The target is a cryptochrome/photolyase family protein from unclassified Pelagibacteraceae.

Target sequence: MNLIFLYDEFMRVPLGMEGNPVYIFDNTLSEGYELSEKIIENRYFLAKEAGAEIYQGNTYEILQEIHSQNPISKITTKATFRPVYQELFQKLGDAYDVEQLPDYFLLQDNYLHPAKRFFQYWNKIKKNLKY

Starting minibinder sequence: SKEELMEIILFKAALKIFYKNGGPLNSPSAKDILIDIFEDVLENGGEDDKDAKKAAKKLIKKLKAAKSQQEFRDLADDYLVKASKLN

Predicted complex (target, then binder):
């Protein structure tokens, strides 16, 4: 099956995309902070609104269990600048076919060296923003 | 609103630079670094950056109003969730 991996920067299934949306509350991905009850409730609501199956636990272990019951042919998710998810998606790529949909800000920033100051970076990307 | 959208976009761009410099949001200096980033917009923005400057002022005010690391993290996570609805 196609699994759509939802997370806090990707809380909607793109229009016309086929697959089984999944959202996992994984404390190892919180960067050392516990989410407040307010944030947890809002993410649960958004995940339900997206039609996701909701899990709690270690992401890698939960995906292994899902795979054992209904083999995963592809994981579709959204690219991110956050190192914790970049590392997760790289590790998942060792076991699964992981497709990362482009994030507009990531596509706009192709240089290997960050700008010396934020406003220089902002000037570079603002010309290509569409909203 | 258009103003809220600019806040979301500016915050997401600031987080990208923040993370590229190795700083996770659990860093005790993360709030102050983000404030510095938004102040850079106020110092260096011109006439074409009126909406971004307005958003930066609002973001600085919100960040300064956060009295704890938990309040700061909740604020940042709110913007991350709001940004999840972009494209």
């Amino acid at each position: 099956m196609n699994l759509i991996f939802l997370y806090d920067e990707f809380m909607r299934v793109p229009l016309g995309m086929e697959g089984n949306p999944v959202y996992i509350f994984d404390n190892t991905l919180s960067e050392g902070y516990e989410l407040s009850e307010k944030i947890i409730e809002n993410r649960y609501f958004l995940a339900k609104e997206a039609g996701a199956e909701i899990y709690q636990g270690n992401t890698y272990e939960i995906l292994q269990e899902i795979h054992s019951q209904n083999p995963i042919s592809k994981i579709t998710t959204k690219a991110t600048f956050r190192p914790v998810y970049q590392e997760l998606f790289q590790k998942l790529g060792d076991a699964y076919d992981v497709e990362q949909l482009p994030d507009y800000f990531l596509l706009q920033d192709n240089y290997l060296h960050p700008a010396k100051r934020f406003f220089q970076y902002w000037n570079k990307i603002k010309k290509n923003l569409k909203y | 609103s258009k103003e809220e959208l600019m806040e979301i976009i500016l915050f997401k761009a600031a987080l990208k630079i923040f993370y590229k410099n190795g700083g996770p949001l659990n860093s005790p200096s993360a709030k102050d670094i983000l404030i510095d980033i938004f102040e850079d917009v106020l110092e260096n923005g011109g006439e074409d950056d009126k909406d971004a400057k307005k958003a930066a002022k609002k973001l600085i005010k919100k960040l300064k109003a956060a009295k704890s690391q938990q309040e700061f993290r909740d604020l940042a996570d709110d913007y991350l969730v709001k940004a999840s609805k972009l494209n």

All structures and binding effects described here are computed predictions, and none has been measured.

## Mutant 1: Y19I

Y19, in the binder's first helix, hydrogen bonds to target E31 and lies against E31, F81, R82 and P83. With isoleucine in its place, computed binding goes down, and the starting design remains the parent sequence. The mutant cannot be placed reliably on the target, so its contacts are unknown. A short, branched side chain may be unable to cover the surface that the ring spans.

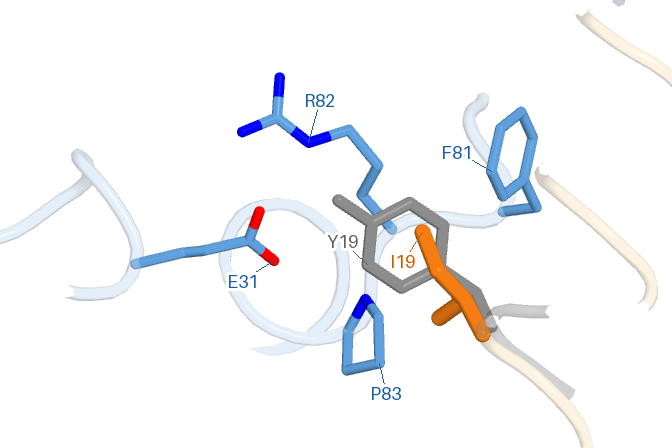
Y19I with target E31, F81, R82 and P83, showing the old side chain in gray, the new one in orange and target residues in blue. Here and below, any dashes link polar atoms that lie close in one sampled model; the discussion ignores those that don't recur across predictions.

## Mutant 2: P24Y

P24 sits in the loop after binder helix 1, where it only grazes target E31. Tyrosine here leaves computed binding about the same and is not kept. Y24 finds no stable partner on the target, which probably explains why the larger side chain adds nothing. Nearby contacts shift without net effect, including loss of the hydrogen bond from binder Y19 to target E31.

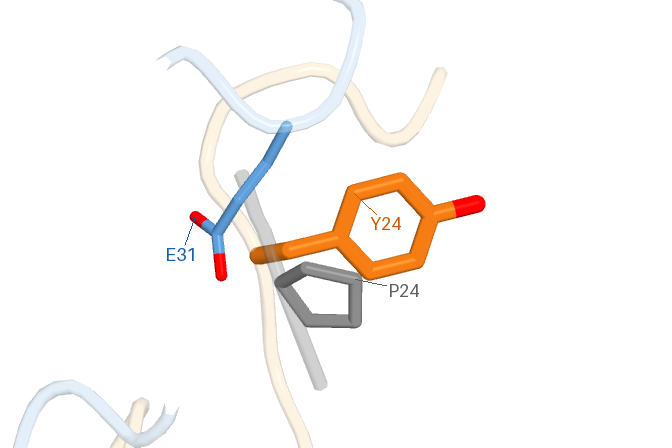
P24Y beside target E31.

## Mutant 3: Y19F

This mutation removes the hydroxyl from binder Y19, which hydrogen bonds to target E31 and also touches F81, R82 and P83. The mutant ties with the parent sequence in silico, so tyrosine stays. F19 loses the hydrogen bond but still rests on target F81 and R82. Taken with Y19I, this suggests that the aromatic ring matters more than its hydroxyl.

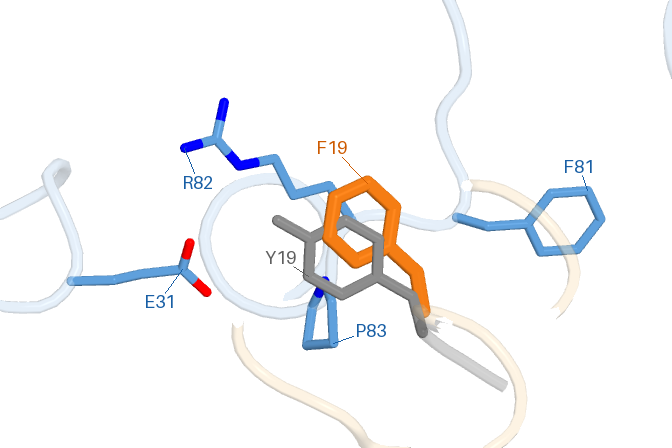
Y19F with target E31, F81, R82 and P83.

## Mutant 4: I17F

I17, in binder helix 1, contacts the target's aromatic F118 and Y121. Computed binding goes up when it becomes phenylalanine, and I17F enters the parent sequence. F17 keeps both partners and extends to target A115 and R117. The larger, flat side chain likely fills this part of the interface more completely, burying more surface alongside the two target rings.

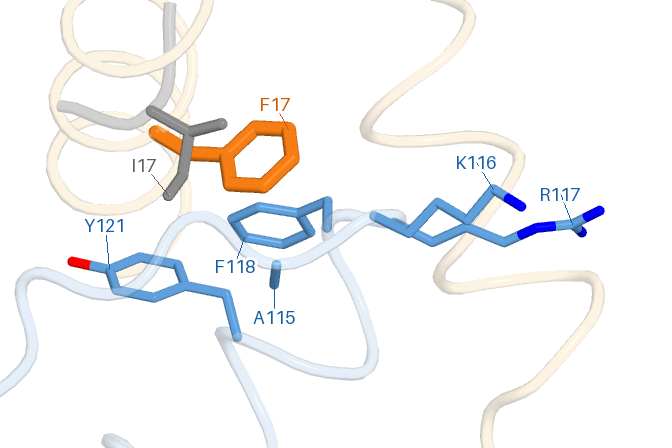
I17F with target A115, K116, R117, F118 and Y121.

## Mutant 5: K85L

K85, at the end of binder helix 4, makes only glancing contact with target R12 and L46. The leucine mutant outperforms the parent sequence in silico and replaces it. L85 settles against target L46, which binder V81 no longer touches, and its backbone hydrogen bonds to target R12. Leucine plausibly helps by giving L46 a nonpolar partner while removing a positive charge near the arginine.

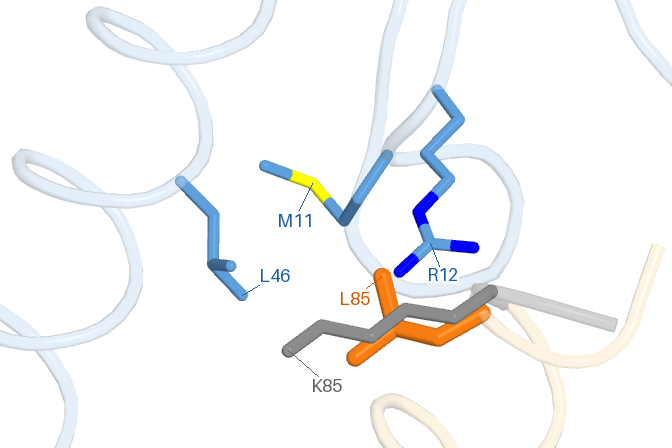
K85L near target M11, R12 and L46.

## Mutant 6: A13T

A13, in binder helix 1, is tucked against target F118 and W122. Changing it to threonine makes little difference to computed binding, and alanine is retained. T13 keeps those contacts and also reaches target Y121 and I125. The extra packing may be offset by the cost of placing a hydroxyl among nonpolar groups, or by threonine's lower preference for helices.

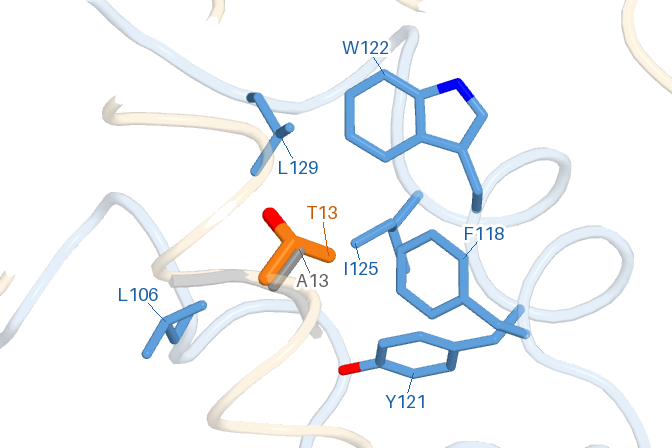
A13T among target L106, F118, Y121, W122, I125 and L129.

## Mutant 7: K12I

Isoleucine replaces K12 of binder helix 1, which forms a salt bridge with target D103 and leans on F81 and L106. Computed binding holds steady, and the parent sequence is unchanged. I12 has no salt bridge and only brushes target F81. Either the charge pair contributes little, or new contacts elsewhere, such as binder A83 against target Y104, make up for it.

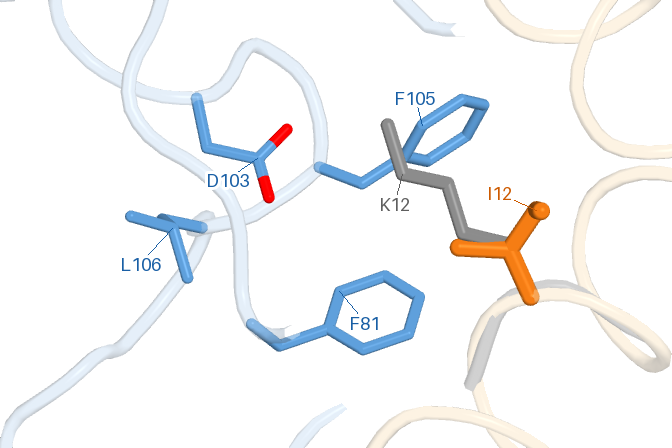
K12I with target F81, D103, F105 and L106.

## Mutant 8: D77E

In the parent sequence, D77 of binder helix 4 lies close to another negative charge, target D8. Lengthening it to glutamate sends computed binding up, and D77E is carried forward.

E77 is still near D8, but it forms salt bridges with target R43 and R82, hydrogen bonds to Y33, and lies along L35 and I39. Since the charge is unchanged, the gain probably comes from reach: one more methylene lets the carboxylate engage both arginines.

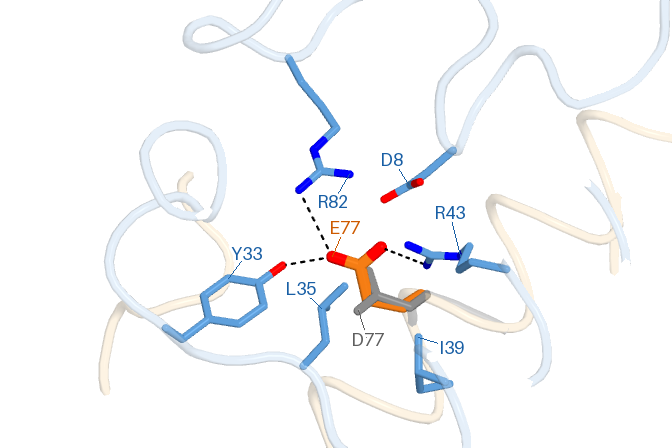
D77E with target D8, Y33, L35, I39, R43 and R82.

## Mutant 9: N26H+N44Y

Two binder asparagines change together. Loop residue N26 hydrogen bonds to the backbone of target E31 and touches Y33, while N44 in helix 2 meets target F119. The double mutant underperforms in silico, and neither mutation is kept.

H26 preserves the old contacts, and Y44 adds a hydrogen bond and packing with target R117. Binder D40 loses its own packing against R117, so the tyrosine may be displacing a useful neighbor. The contacts offer no clear explanation, however, and neither mutation can be singled out.

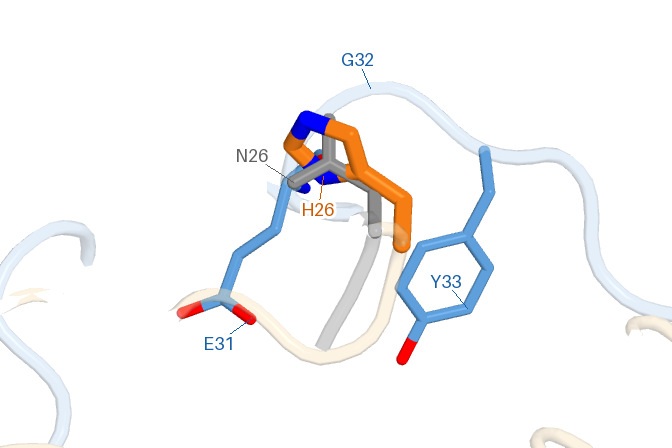
N26H, one of the two mutations, with target E31, G32 and Y33.

## Mutant 10: L15A

L15, in binder helix 1, rests on target F81. Trimming it to alanine brings computed binding down, so leucine stays. A15 still touches F81, but a methyl group presumably covers much less of the ring. Binder K16 and F17 also lose contact with target L112, hinting that the helix sits a little differently.

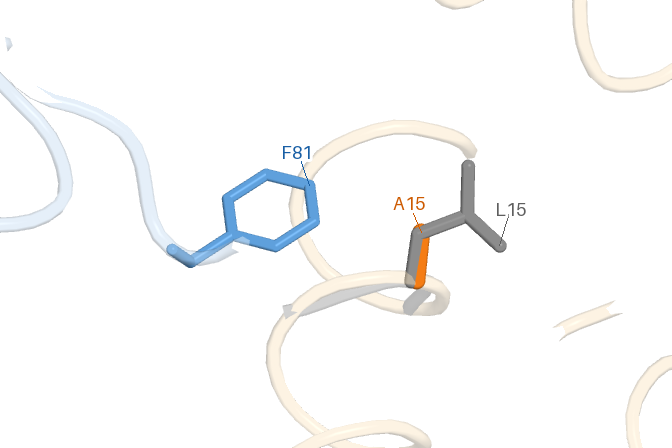
L15A beside target F81.

## Mutant 11: D78E

D78, in binder helix 4, forms a salt bridge with target K38. Glutamate performs about as well in silico and is not adopted. E78 keeps the salt bridge and adds contact with target I39. Aspartate already reaches its charged partner here, which may be why extra length offers less than it does at binder position 77.

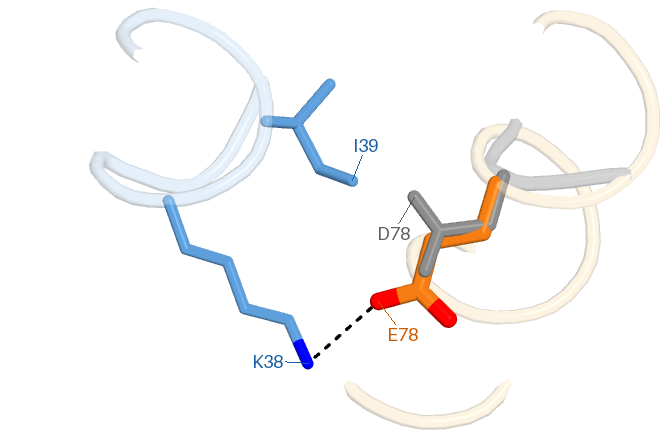
D78E with target K38 and I39.

## Mutant 12: N44R+D78E

This pair alters binder N44, which touches target F119 from helix 2, and binder D78, the salt bridge partner of target K38. Computed binding is essentially unchanged, and the parent sequence stands. R44 contacts target F119 and R117, while E78 again meets target K38 and I39. Because D78E alone is neutral, N44R appears to add little, perhaps because repulsion between the two arginines cancels the added packing.

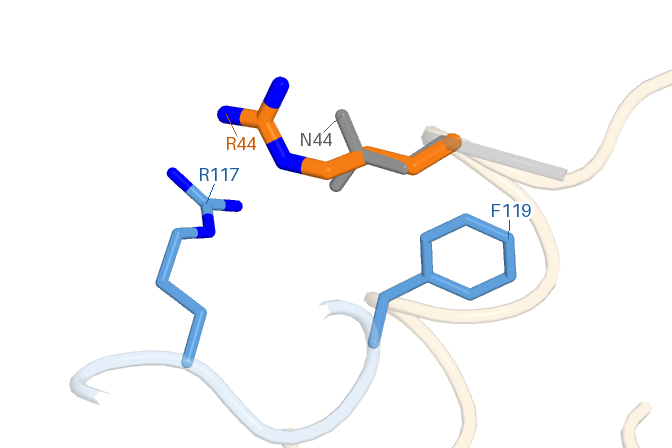
N44R, one of the two mutations, with target R117 and F119.

## Mutant 13: L15V

Binder L15, the helix 1 neighbor of target F81, is shortened to valine. The mutant is on a par with the parent sequence in silico and is set aside. V15 maintains the F81 contact, although binder L25, N26 and E77 lose interactions with target Y33 and other contacts appear. Valine seems to retain enough nonpolar bulk for this site, whereas alanine does not.

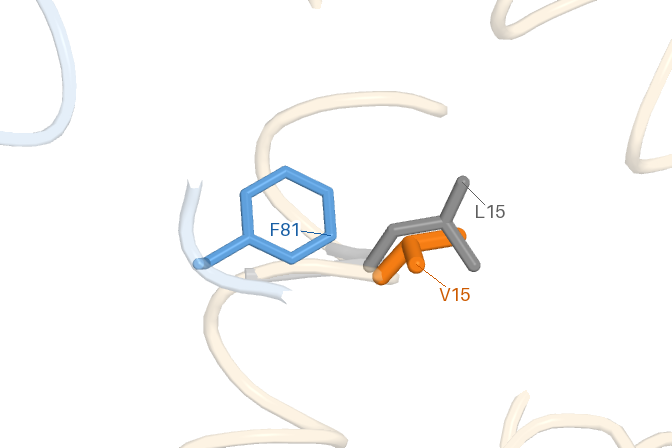
L15V beside target F81.

## Mutant 14: I37M

I37, in binder helix 2, sits against target F118. Methionine produces no appreciable change in computed binding, so isoleucine remains. M37 touches the same ring, and the backbone of binder L25 gains a hydrogen bond to target E31. The two side chains are similar in size and both nonpolar, so they probably cover F118 about equally well.

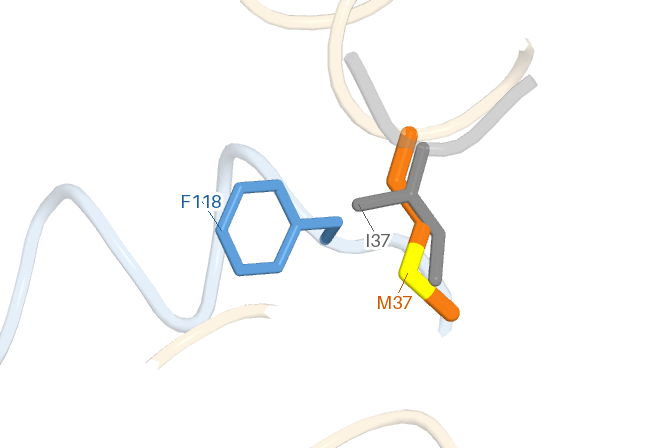
I37M beside target F118.

## Mutant 15: L25F

L25, in the loop after binder helix 1, lies against target Y33. With phenylalanine there, the mutant underperforms in silico and is dropped. F25 only skims target E31 and Y33. Packing is also lost between binder N26 and target Y33, binder Y19 and target E31, and binder L80 and target R82. The rigid ring likely fits poorly in leucine's space and unsettles the surrounding contacts.

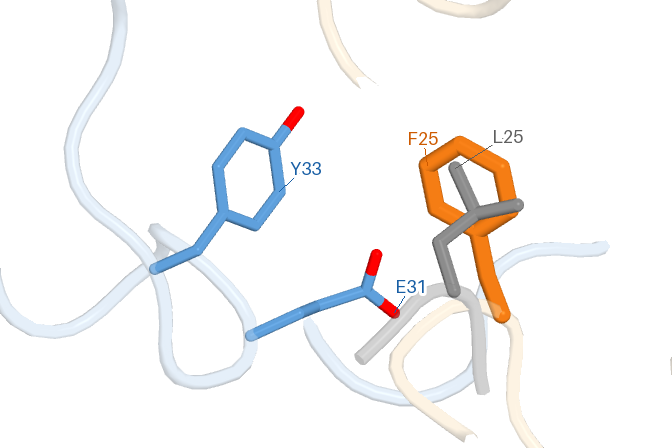
L25F with target E31 and Y33.

## Mutant 16: K16V+L80I

K16, in binder helix 1, touches target F81, L106 and L112, hydrogen bonds to the L106 backbone and forms a salt bridge with D109. L80, in binder helix 4, contacts target E9 and R82. With valine and isoleucine in their respective places, computed binding goes up, and both mutations join the parent sequence.

V16 gives up the polar interactions and nestles among target F81, F105, L106, Y111 and Y121. I80 now meets target D8, E9 and F81. The largely aromatic surroundings of position 16 may suit a compact nonpolar residue better than a charge, but neither mutation is tested alone, so the gain belongs to the pair.

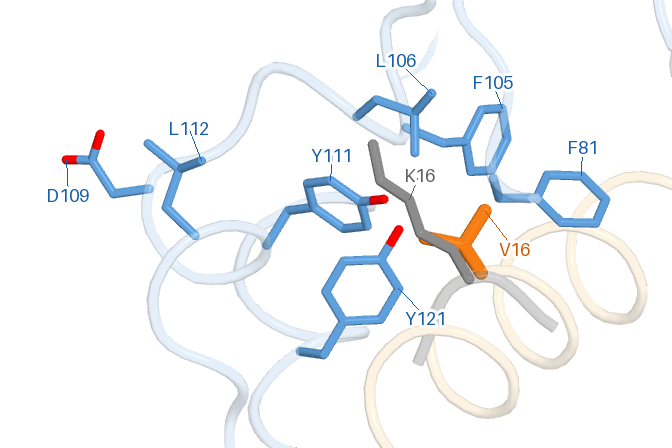
K16V, one of the two mutations, with target F81, F105, L106, D109, Y111, L112 and Y121.

## Mutant 17: N26H+R73S

Binder N26 in the loop and R73 in helix 4 both touch target Y33, and N26 also hydrogen bonds to the backbone of target E31. Computed binding goes down for this pair of mutations, and neither is carried forward.

H26 and S73 still contact Y33, but H26 now hydrogen bonds to target R82 instead. Helix 1 loses some packing, including binder I9 with target F105 and binder V16 with target L106, which may account for the decline. N26H appears in two unfavorable pairs, making it suspect, though its own effect is never isolated.

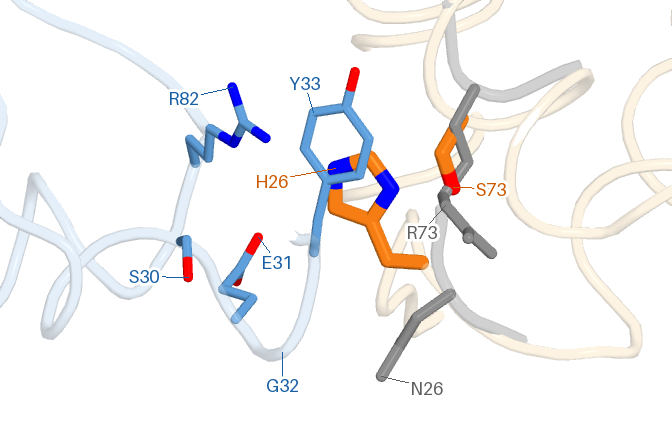
N26H+R73S with target S30, E31, G32, Y33 and R82.

## Mutant 18: L15W

Tryptophan replaces binder L15, which contacts target F81 from helix 1. This mutant underperforms the parent sequence in silico, and leucine is kept. W15 lies against target R82 instead of F81. Binder Y19 loses its hydrogen bond to R82, and binder I9 and V16 part from target F105 and L106, respectively. The bulky ring probably crowds the site. Together with L15A and L15V, this points to a preference for medium-sized aliphatic side chains.

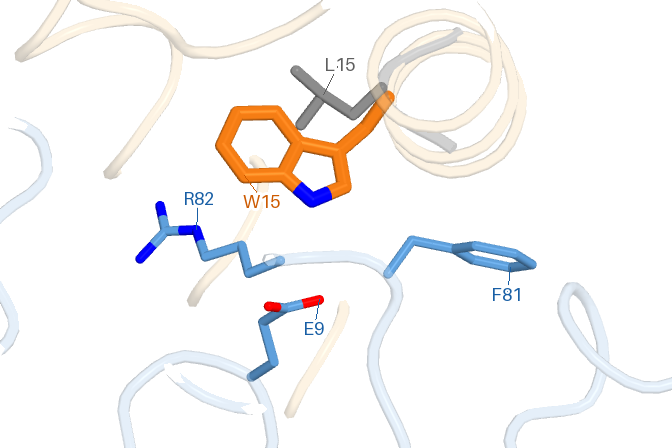
L15W with target E9, F81 and R82.

## The best design

The last parent sequence, mutant 16, ranks highest. It carries K16V+I17F+D77E+L80I+K85L and outperforms the starting design in silico by a wide margin, with a confidently predicted interface.

Final sequence: SKEELMEIILFKAALVFFYKNGGPLNSPSAKDILIDIFEDVLENGGEDDKDAKKAAKKLIKKLKAAKSQQEFRDLAEDYIVKASLLN

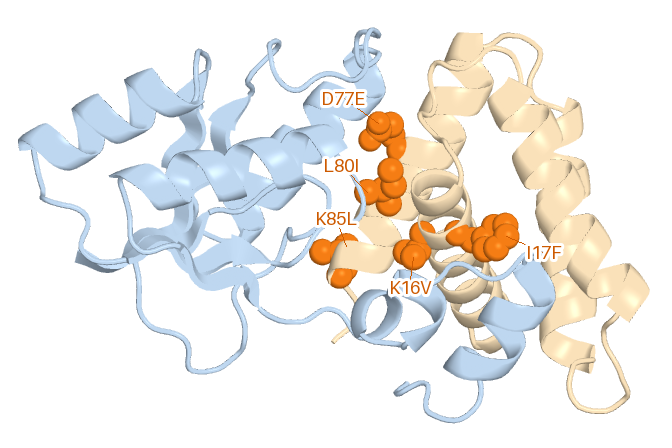
The whole final complex, with the target in pale blue, the binder in pale orange and side chains that differ from the start as orange spheres.

## What this target wants from a binder

The predictions favor nonpolar coverage of the target's aromatic surface, formed by F81, F105, F118, Y121 and W122. Binder helix 1 supplies much of it, preferring phenylalanine over isoleucine at 17, an aromatic ring at 19, and leucine or valine at 15. Valine at 16 is favored together with isoleucine at 80. Binder M6, I9, L10 and V41 also cover this surface, and binder D40 and D49 form salt bridges with target R117 and K126, although these positions are not varied.

On binder helix 4, the predictions favor glutamate at 77, long enough to reach target R43 and R82, and leucine over lysine at 85, near target R12. In the binder loop, L25 and N26 are worth retaining against target Y33.

The changes to avoid, by computed binding, are alanine or tryptophan at binder position 15, isoleucine at 19, phenylalanine at 25, and N26H combined with N44Y or R73S. The substitutions tried at 12, 13, 24, 37 and 78 make little difference, even where they add contacts. Predicted gains seem to depend on matching a side chain's size, reach and polarity to the patch of target it faces.